The target is an acyltransferase from Bacillota: MVFSRIRKYLALKRITNQGTNIIIKPPFHIDYDENIKIGNHVYINRGSRLNGHGGIKIGSNVVFGPEVFVWSADHHYDSDTYIPYDEKVIKKIIEIEDNVWIGAHAKILPGIKIEEGAIVAMGSVITKNVPKGAIVGGNPARILKYRDLEKYERLKNEGKYYLKHKYLGNLK

The starting binder is a nanobody (VHH): EVKLVESGGGLVQPGGSLRLSCAASGSTSRLGWMGWYRQTPGKQRDLVADITKLGVAFYGDSVKGRFTISRDNTKNTVYLQMNSLKPEDTAVYYCYGRTKRLVKYWGQGTQVTVSS

Predicted complex (target, then binder):
Amino acid sequence: MVFSRIRKYLALKRITNQGTNIIIKPPFHIDYDENIKIGNHVYINRGSRLNGHGGIKIGSNVVFGPEVFVWSADHHYDSDTYIPYDEKVIKKIIEIEDNVWIGAHAKILPGIKIEEGAIVAMGSVITKNVPKGAIVGGNPARILKYRDLEKYERLKNEGKYYLKHKYLGNLK
Amino acid sequence: EVKLVESGGGLVQPGGSLRLSCAASGSTSRLGWMGWYRQTPGKQRDLVADITKLGVAFYGDSVKGRFTISRDNTKNTVYLQMNSLKPEDTAVYYCYGRTKRLVKYWGQGTQVTVSS
């Protein structure tokens, strides 16, 4: 039956039509695409899983490496009624701001905000918000260092966005 | 075709509250997102808030924490509770709806004026 492939393609188009130069490489898994907002110039490499049940907001000039996991909902483990959880879904929006690079195999947990310019190292499990320009890694992830924030702001003010630069070059 | 009708605008003092409503009629089962944009003269429309059919809300930075969007799917109506209003919130507020095919519908707008 090809209905799942058609639904998958339509979900993809509902996302990529939200902005300019949005690329999501197959294979991919997108659940609750109606709860996903996305900006311009976004590259999501192969194997990524986006669960939008609790909401996902992605900004502009954002790069995902392969096999990134973004999961915006959880089970209600603190149930008064059942073990290991009950029928309630805990919805916690994930926000990924502009100019973020998420490395391959990273996992972003429900309710996380990754602020502009941050870098998530390959294989990281993000359990806490990531501040502007921080470079984080590990499981659980911790801050390893920061970008040179003065240089980051200069490049931003000059409009030096790599994905836009690459996109404009491809139009020629 | 979808028709959107706003209500609840008006004049209010700084620090006050207003509640906007927007009722959708027509082919409303197709609406995935509903919400509000606002516009001051000479400027582009800015997102205030929108909400998905599944109840996930998104807010503009300038209104986060002060405004609350909600949606009644049985009435095809979206509400905007605006608290702690500031003069900067003065604008025409447009109801907005978007289908799953990304077709956009706009209301006629309702004026909100925050002034002493």
């Amino acid at each position: 039956m090809v209905f799942s492939r058609i639904r998958k393609y339509l979900a993809l188009k509902r996302i990529t039509n939200q902005g300019t130069n949005i690329i999501i490489k197959p294979p991919f898994h997108i659940d609750y695409d109606e709860n996903i907002k996305i900006g311009n110039h976004v590259y999501i490499n192969r194997g990524s899983r986006l669960n939008g049940h609790g909401g996902i907001k992605i900004g502009s000039n954002v790069v995902f490496g392969p096999e990134v996991f973004v999961w915006s909902a959880d089970h209600h483990y603190d149930s008064d009624t059942y073990i290991p959880y009950d029928e309630k879904v805990i919805k916690k929006i994930i926000e990924i701001e502009d100019n973020v690079w998420i490395g391959a195999h990273a996992k972003i947990l429900p309710g996380i905000k990754i602020e502009e310019g941050a870098i998530v190292a390959m294989g990281s499990v993000i359990t806490k918000n990531v501040p502007k320009g921080a470079i984080v890694g590990g499981n659980p992830a911790r801050i390893l260092k920061y970008r040179d924030l003065e240089k980051y702001e200069r490049l931003k003010n000059e409009g030096k966005y790599y994905l836009k630069h690459k996109y404009l070059g491809n139009l020629k | 075709e979808v028709k959107l009708v706003e209500s609840g605008g008006g004049l209010v003092q700084p620090g006050g509250s207003l509640r906007l409503s927007c009722a959708a009629s027509g082919s409303t089962s197709r609406l995935g997102w509903m919400g509000w944009y606002r516009q001051t003269p000479g400027k582009q429309r800015d997102l205030v808030a929108d909400i998905t059919k599944l109840g996930v809300a998104f807010y503009g930075d300038s209104v986060k924490g002060r405004f609350t969007i909600s949606r009644d799917n049985t009435k095809n109506t979206v509400y905007l509770q605006m608290n702690s209003l500031k003069p900067e919130d003065t604008a025409v507020y447009y109801c907005y709806g978007r289908t799953k095919r990304l077709v956009k519908y706009w209301g006629q707008g309702t004026q909100v004026t925050v002034s002493s």

Both chains are numbered sequentially, not by an antibody scheme. The structures are modelled, and every effect on binding is a prediction drawn from them, not a measurement.

The target site includes loop residues Tyr32, Glu34, Asn35, Gly54 and Gly55, strand residues Lys37 and Lys57, and helical Arg14, Asn17 and Gln18. The binder's CDR2 covers the loops and strands, joined by Trp33 of CDR1, while CDR3 reaches the helix.

## Trial 1: Trp33→Asn

Against the target, the Trp33→Asn form is predicted to perform far worse than the parent, the best design so far. The tryptophan rests against target Lys37 and hydrogen-bonds to the Glu34 backbone. With asparagine, no reliable pose emerges, perhaps because a small amide cannot replace the ring's surface.

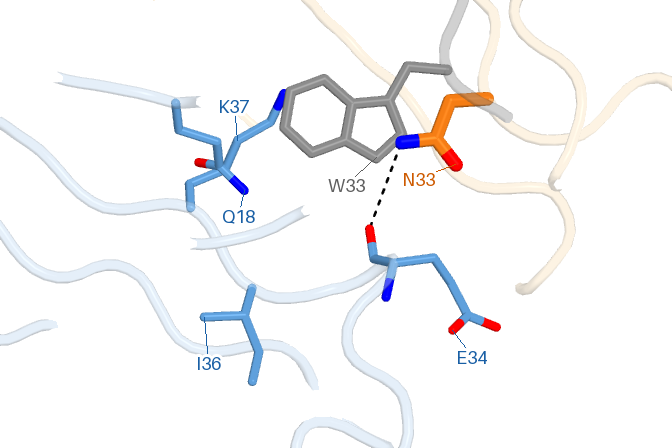
Trp33→Asn, with the old side chain gray, the new one orange, and target Gln18, Glu34, Ile36 and Lys37 blue. In every panel, a dashed line is a polar contact in that particular model; a bond that most other predictions lack is treated as absent in the text.

## Trial 2: Arg101→Asn

The expectation is that Arg101→Asn leaves binding about unchanged. Neither side chain makes a lasting target contact from this CDR3 position, and the parent stays.

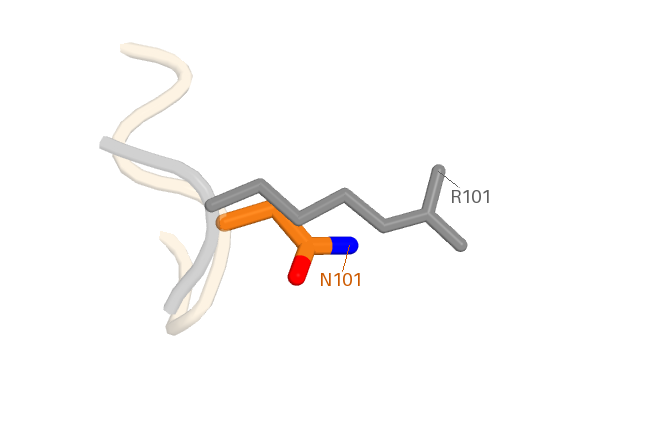
Arg101→Asn, with no target residue near enough to draw.

## Trial 3: Val56→Leu

After Val56→Leu, the binder is predicted to bind much more loosely. In CDR2, valine lies against target Asn35, Gly54 and Gly55; leucine trades Gly54 for Ile93. Binder Lys100 gains contacts, but binder Leu54 loses target Tyr32 and Glu34, and framework Lys64 loses its salt bridge to target Glu95. The longer side chain seems to shift the binder's seating.

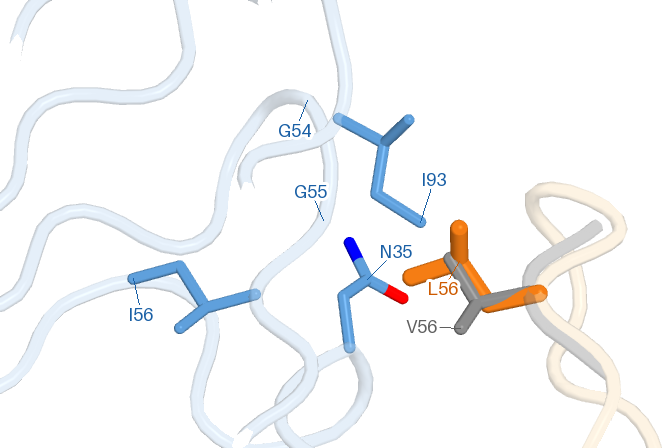
Val56→Leu near target Asn35, Gly54, Gly55 and Ile93, with the old binder overlaid on the new pose.

## Trial 4: Trp33→Ser

Trp33→Ser modifies CDR1, and predicted affinity falls. Serine only grazes target Glu34, giving up the backbone hydrogen bond and the contact with target Lys37. Like asparagine, it may be too small and polar here.

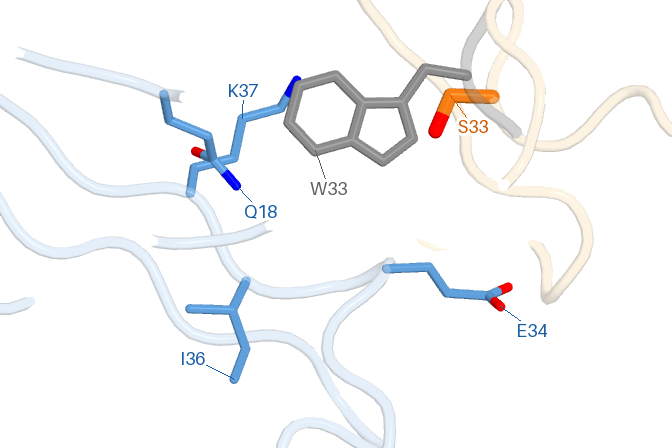
Trp33→Ser beside target Gln18, Glu34, Ile36 and Lys37.

## Trial 5: Lys100→Trp

With Lys100→Trp, the complex is expected to be about as stable as before. The CDR3 lysine just brushes target Arg14, whereas tryptophan lies against it. The added contact brings no evident benefit, and lysine stays.

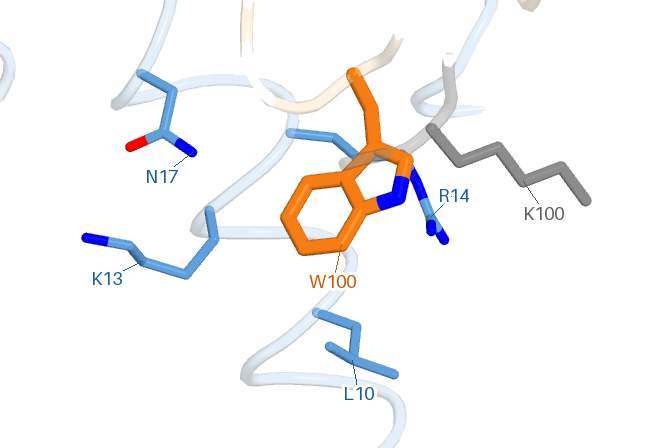
Lys100→Trp near target Leu10, Lys13, Arg14 and Asn17.

## Trial 6: Arg101→Asn and Leu102→Ser

Against the parent, Arg101→Asn with Leu102→Ser wins on predicted binding, and both changes are carried forward. Leucine touches target Arg14 and Asn17; serine keeps only Asn17, which binder Asn101 now skims. Binder Arg98 and Lys100 settle against target Gln18 and Arg14, respectively. Since Arg101→Asn alone is neutral, the smaller serine plausibly lets CDR3 fit the helix better, although the changes may cooperate.

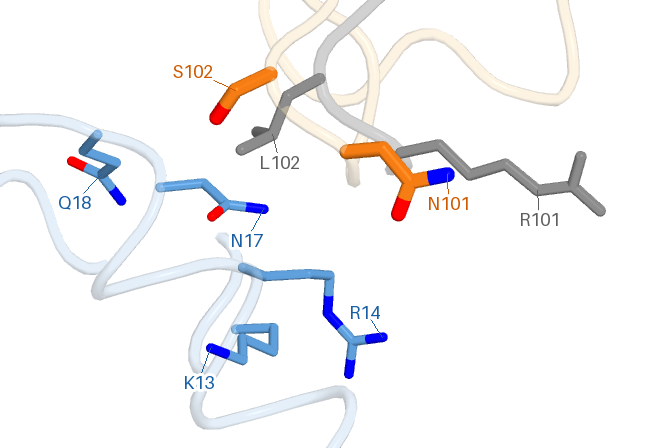
Arg101→Asn and Leu102→Ser beside target Lys13, Arg14, Asn17 and Gln18.

## Trial 7: Arg98→Glu

The Arg98→Glu form is computed to perform far worse than the new parent. Arginine reaches from CDR3 to target Gln18, while glutamate finds no steady partner, and binder Trp33, Leu54 and Phe58 also lose contacts. Shorter reach, reversed charge or both may be responsible.

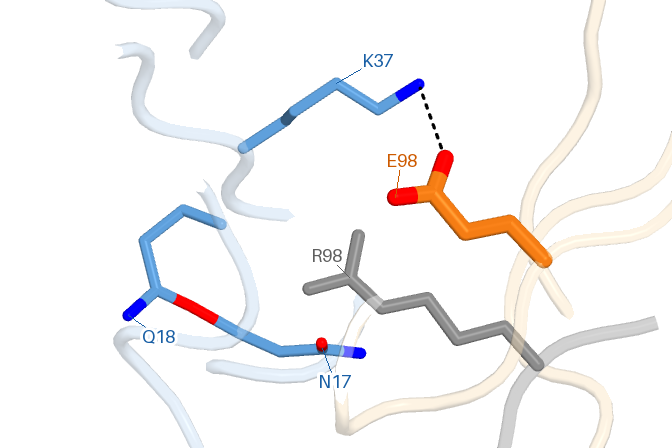
Arg98→Glu near target Asn17, Gln18 and Lys37.

## Trial 8: Asn101→Asp

The prediction is that Asn101→Asp leaves binding much as it is. Both residues only brush target Asn17, so this peripheral position appears tolerant of charge. Asparagine stays.

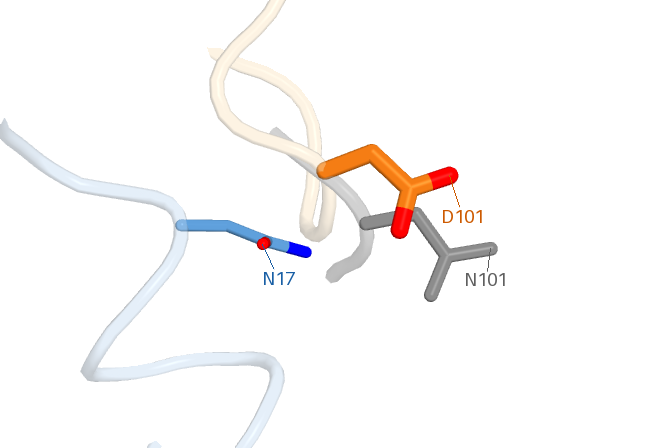
Asn101→Asp beside target Asn17.

## Trial 9: Val56→Leu

After Val56→Leu, now alongside the altered CDR3, the binder is expected to bind far more loosely. Valine fits against target Asn35 and Gly54, but the leucine variant cannot be placed with confidence. Close approach to a glycine backbone probably leaves little room for an extra carbon.

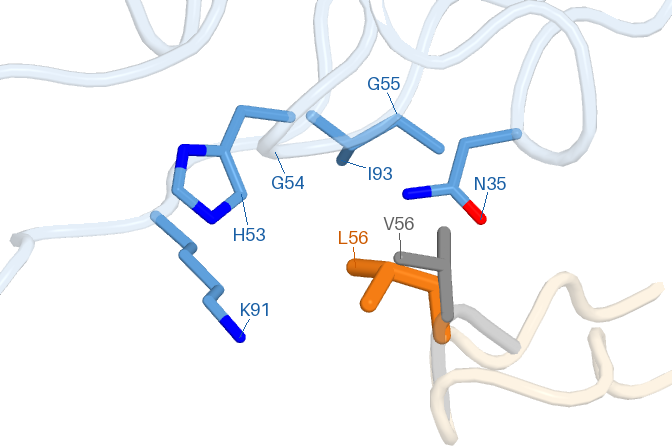
Val56→Leu near target Asn35, His53, Gly54 and Gly55.

## Trial 10: Phe58→Gly

Phe58→Gly alters CDR2, and computed affinity falls sharply. The ring lies against target Lys37 and Lys57, whose long, positively tipped side chains suit an aromatic face. Glycine removes that surface and may loosen the backbone, and no convincing pose remains.

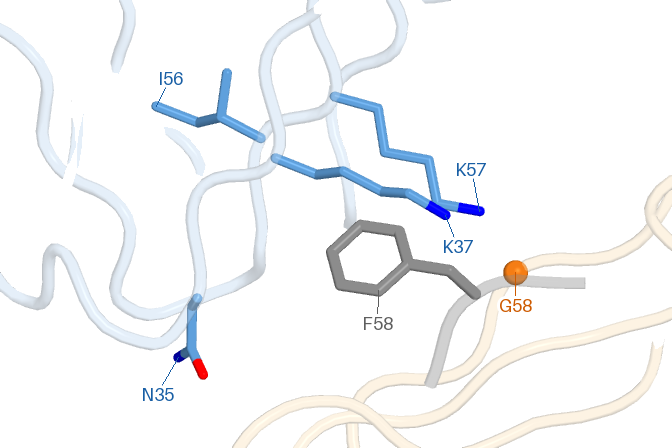
Phe58→Gly beside target Asn35, Lys37, Ile56 and Lys57.

## Trial 11: Asp50→Arg and Leu54→Val

If the binder acquires Asp50→Arg and Leu54→Val, the complex is predicted to be far less stable. In the parent's CDR2, aspartate forms a salt bridge with target Lys37, and leucine covers target Tyr32, Glu34 and Asn35. The variant has no dependable pose. Arginine could repel the lysine and valine could fall short of the loop, but their effects cannot be separated.

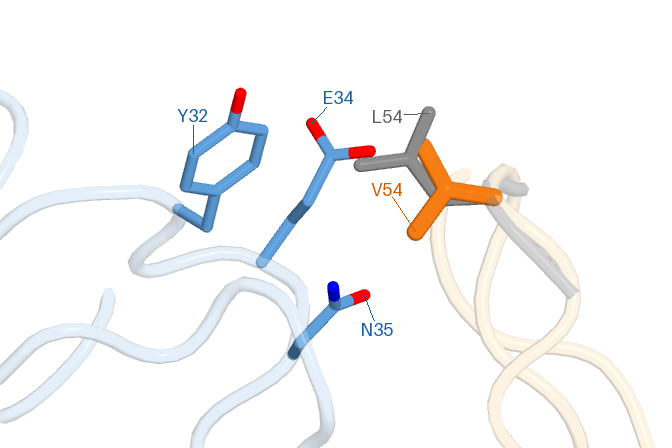
Leu54→Val near target Tyr32, Glu34 and Asn35, with the variant overlaid on the parent's pose.

## Trial 12: Arg98→His

Against the parent, Arg98→His roughly ties on predicted binding. Histidine gives up target Gln18 but touches Asn17 and hydrogen-bonds to the Thr16 backbone. Gains and losses here and elsewhere seem to balance, and arginine stays.

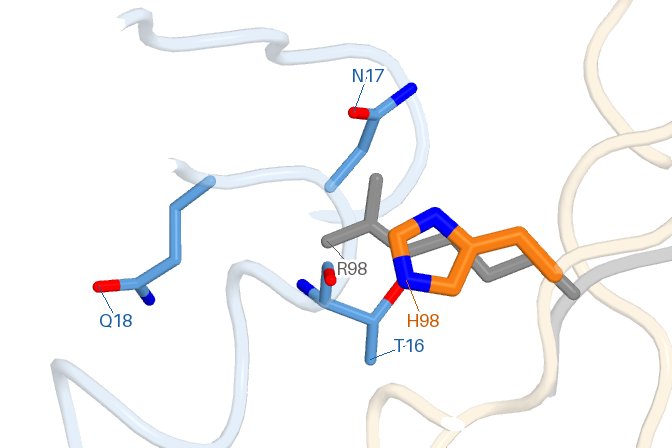
Arg98→His beside target Thr16, Asn17 and Gln18.

## Trial 13: Trp33→Phe

The Trp33→Phe form is predicted to perform better than the parent, and replaces it. Phenylalanine stays against target Lys37 while losing Gln18 and the hydrogen bond to the Glu34 backbone. Together with the asparagine and serine results, this suggests that the aromatic surface matters more than that bond. The contacts do not explain the improvement itself.

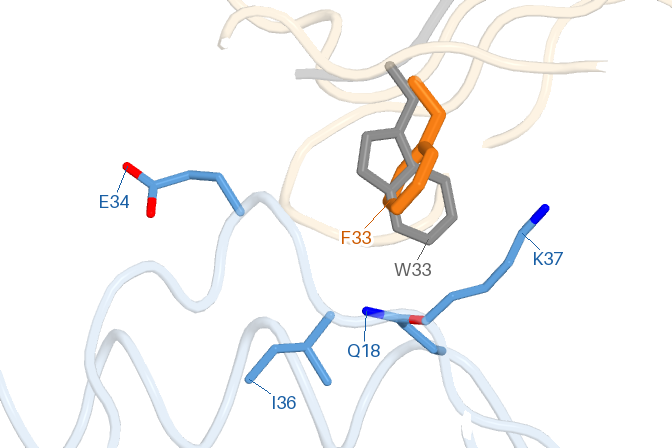
Trp33→Phe near target Gln18, Glu34, Ile36 and Lys37.

## Trial 14: Val56→Thr and Arg98→Leu

The expectation is that Val56→Thr with Arg98→Leu greatly weakens binding. Threonine exchanges valine's nonpolar contact with target Asn35 and Gly54 for a hydrogen bond to Asn35. Leucine loses arginine's contact and hydrogen bond with target Gln18 and finds no substitute. Either loss could account for the result.

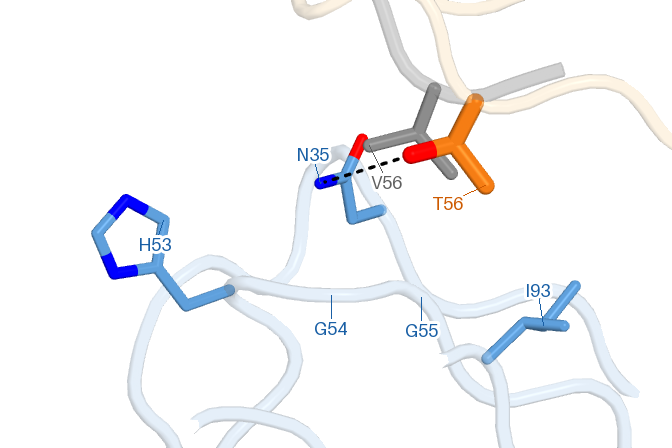
Val56→Thr beside target Asn35, His53, Gly54 and Gly55.

## Trial 15: Thr52→Ser

After Thr52→Ser, the binder is predicted to bind more tightly, and the change is kept. This CDR2 residue preserves its hydrogen bond to target Asn35 but no longer presses against it. Binder Phe33 now meets that asparagine, and binder Phe58 gains target Gly55 and Ile56. Removing the methyl group may let both rings settle closer.

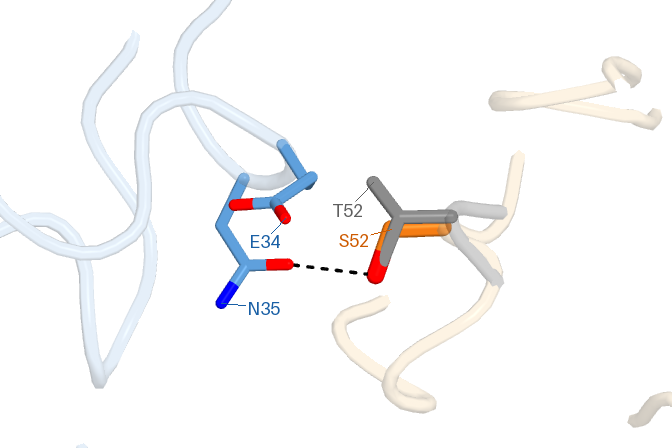
Thr52→Ser near target Glu34 and Asn35.

## Trial 16: Phe33→Tyr and Ala57→Asp

Phe33→Tyr and Ala57→Asp modify the binder together, and modelled affinity falls steeply. In the parent, phenylalanine contacts target Asn35 and Lys37, and the CDR2 alanine grazes target Ile93; the variant adopts no trustworthy pose. Burying a hydroxyl or placing a charge beside isoleucine could each be costly, but neither is tested alone.

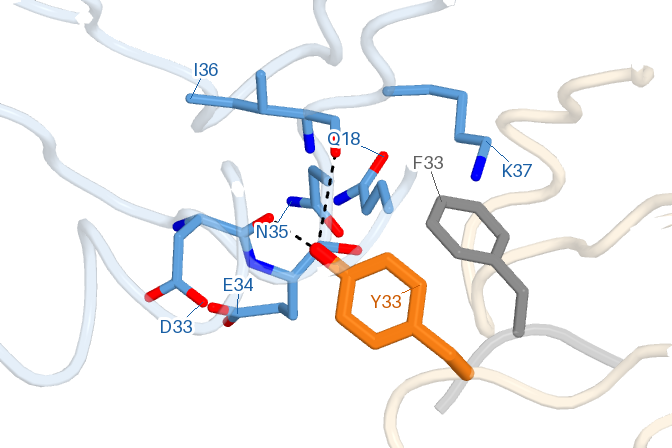
Phe33→Tyr beside target Gln18, Glu34, Asn35 and Lys37.

## The resulting design

The best design carries Trp33→Phe, Thr52→Ser, Arg101→Asn and Leu102→Ser, and is predicted to bind far better than the start, through a confidently modelled interface.

Its sequence is: EVKLVESGGGLVQPGGSLRLSCAASGSTSRLGFMGWYRQTPGKQRDLVADISKLGVAFYGDSVKGRFTISRDNTKNTVYLQMNSLKPEDTAVYYCYGRTKNSVKYWGQGTQVTVSS

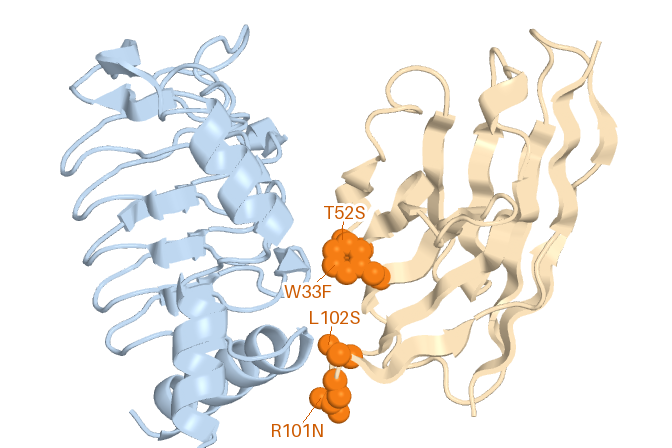
The final complex, with the target pale blue, the binder pale orange and the changed side chains as orange spheres.

The predictions favor an interface centred on target Asn35 and Lys37. Around the lysine, the binder offers phenylalanines at 33 and 58 and an acidic Asp50. Around the asparagine, it offers a small hydrogen-bonding Ser52, a nonpolar Leu54 and a compact Val56. Framework Asp61 and Lys64 add salt bridges to target Lys113 and Glu95, though each also lies near a like charge and neither is varied.

At the target helix, the predictions favor a binder residue at 98 that keeps contact, arginine or histidine, and probably a small polar one at 102, where serine finally hydrogen-bonds to the backbone of target Asn17. Binder positions 100 and 101 tolerate the substitutions tried.

The changes to avoid are small polar residues at 33, leucine at 56, glycine at 58 and glutamate at 98. Arg50 with Val54, Thr56 with Leu98, and Tyr33 with Asp57 are disfavored as pairs, with each member's share unresolved.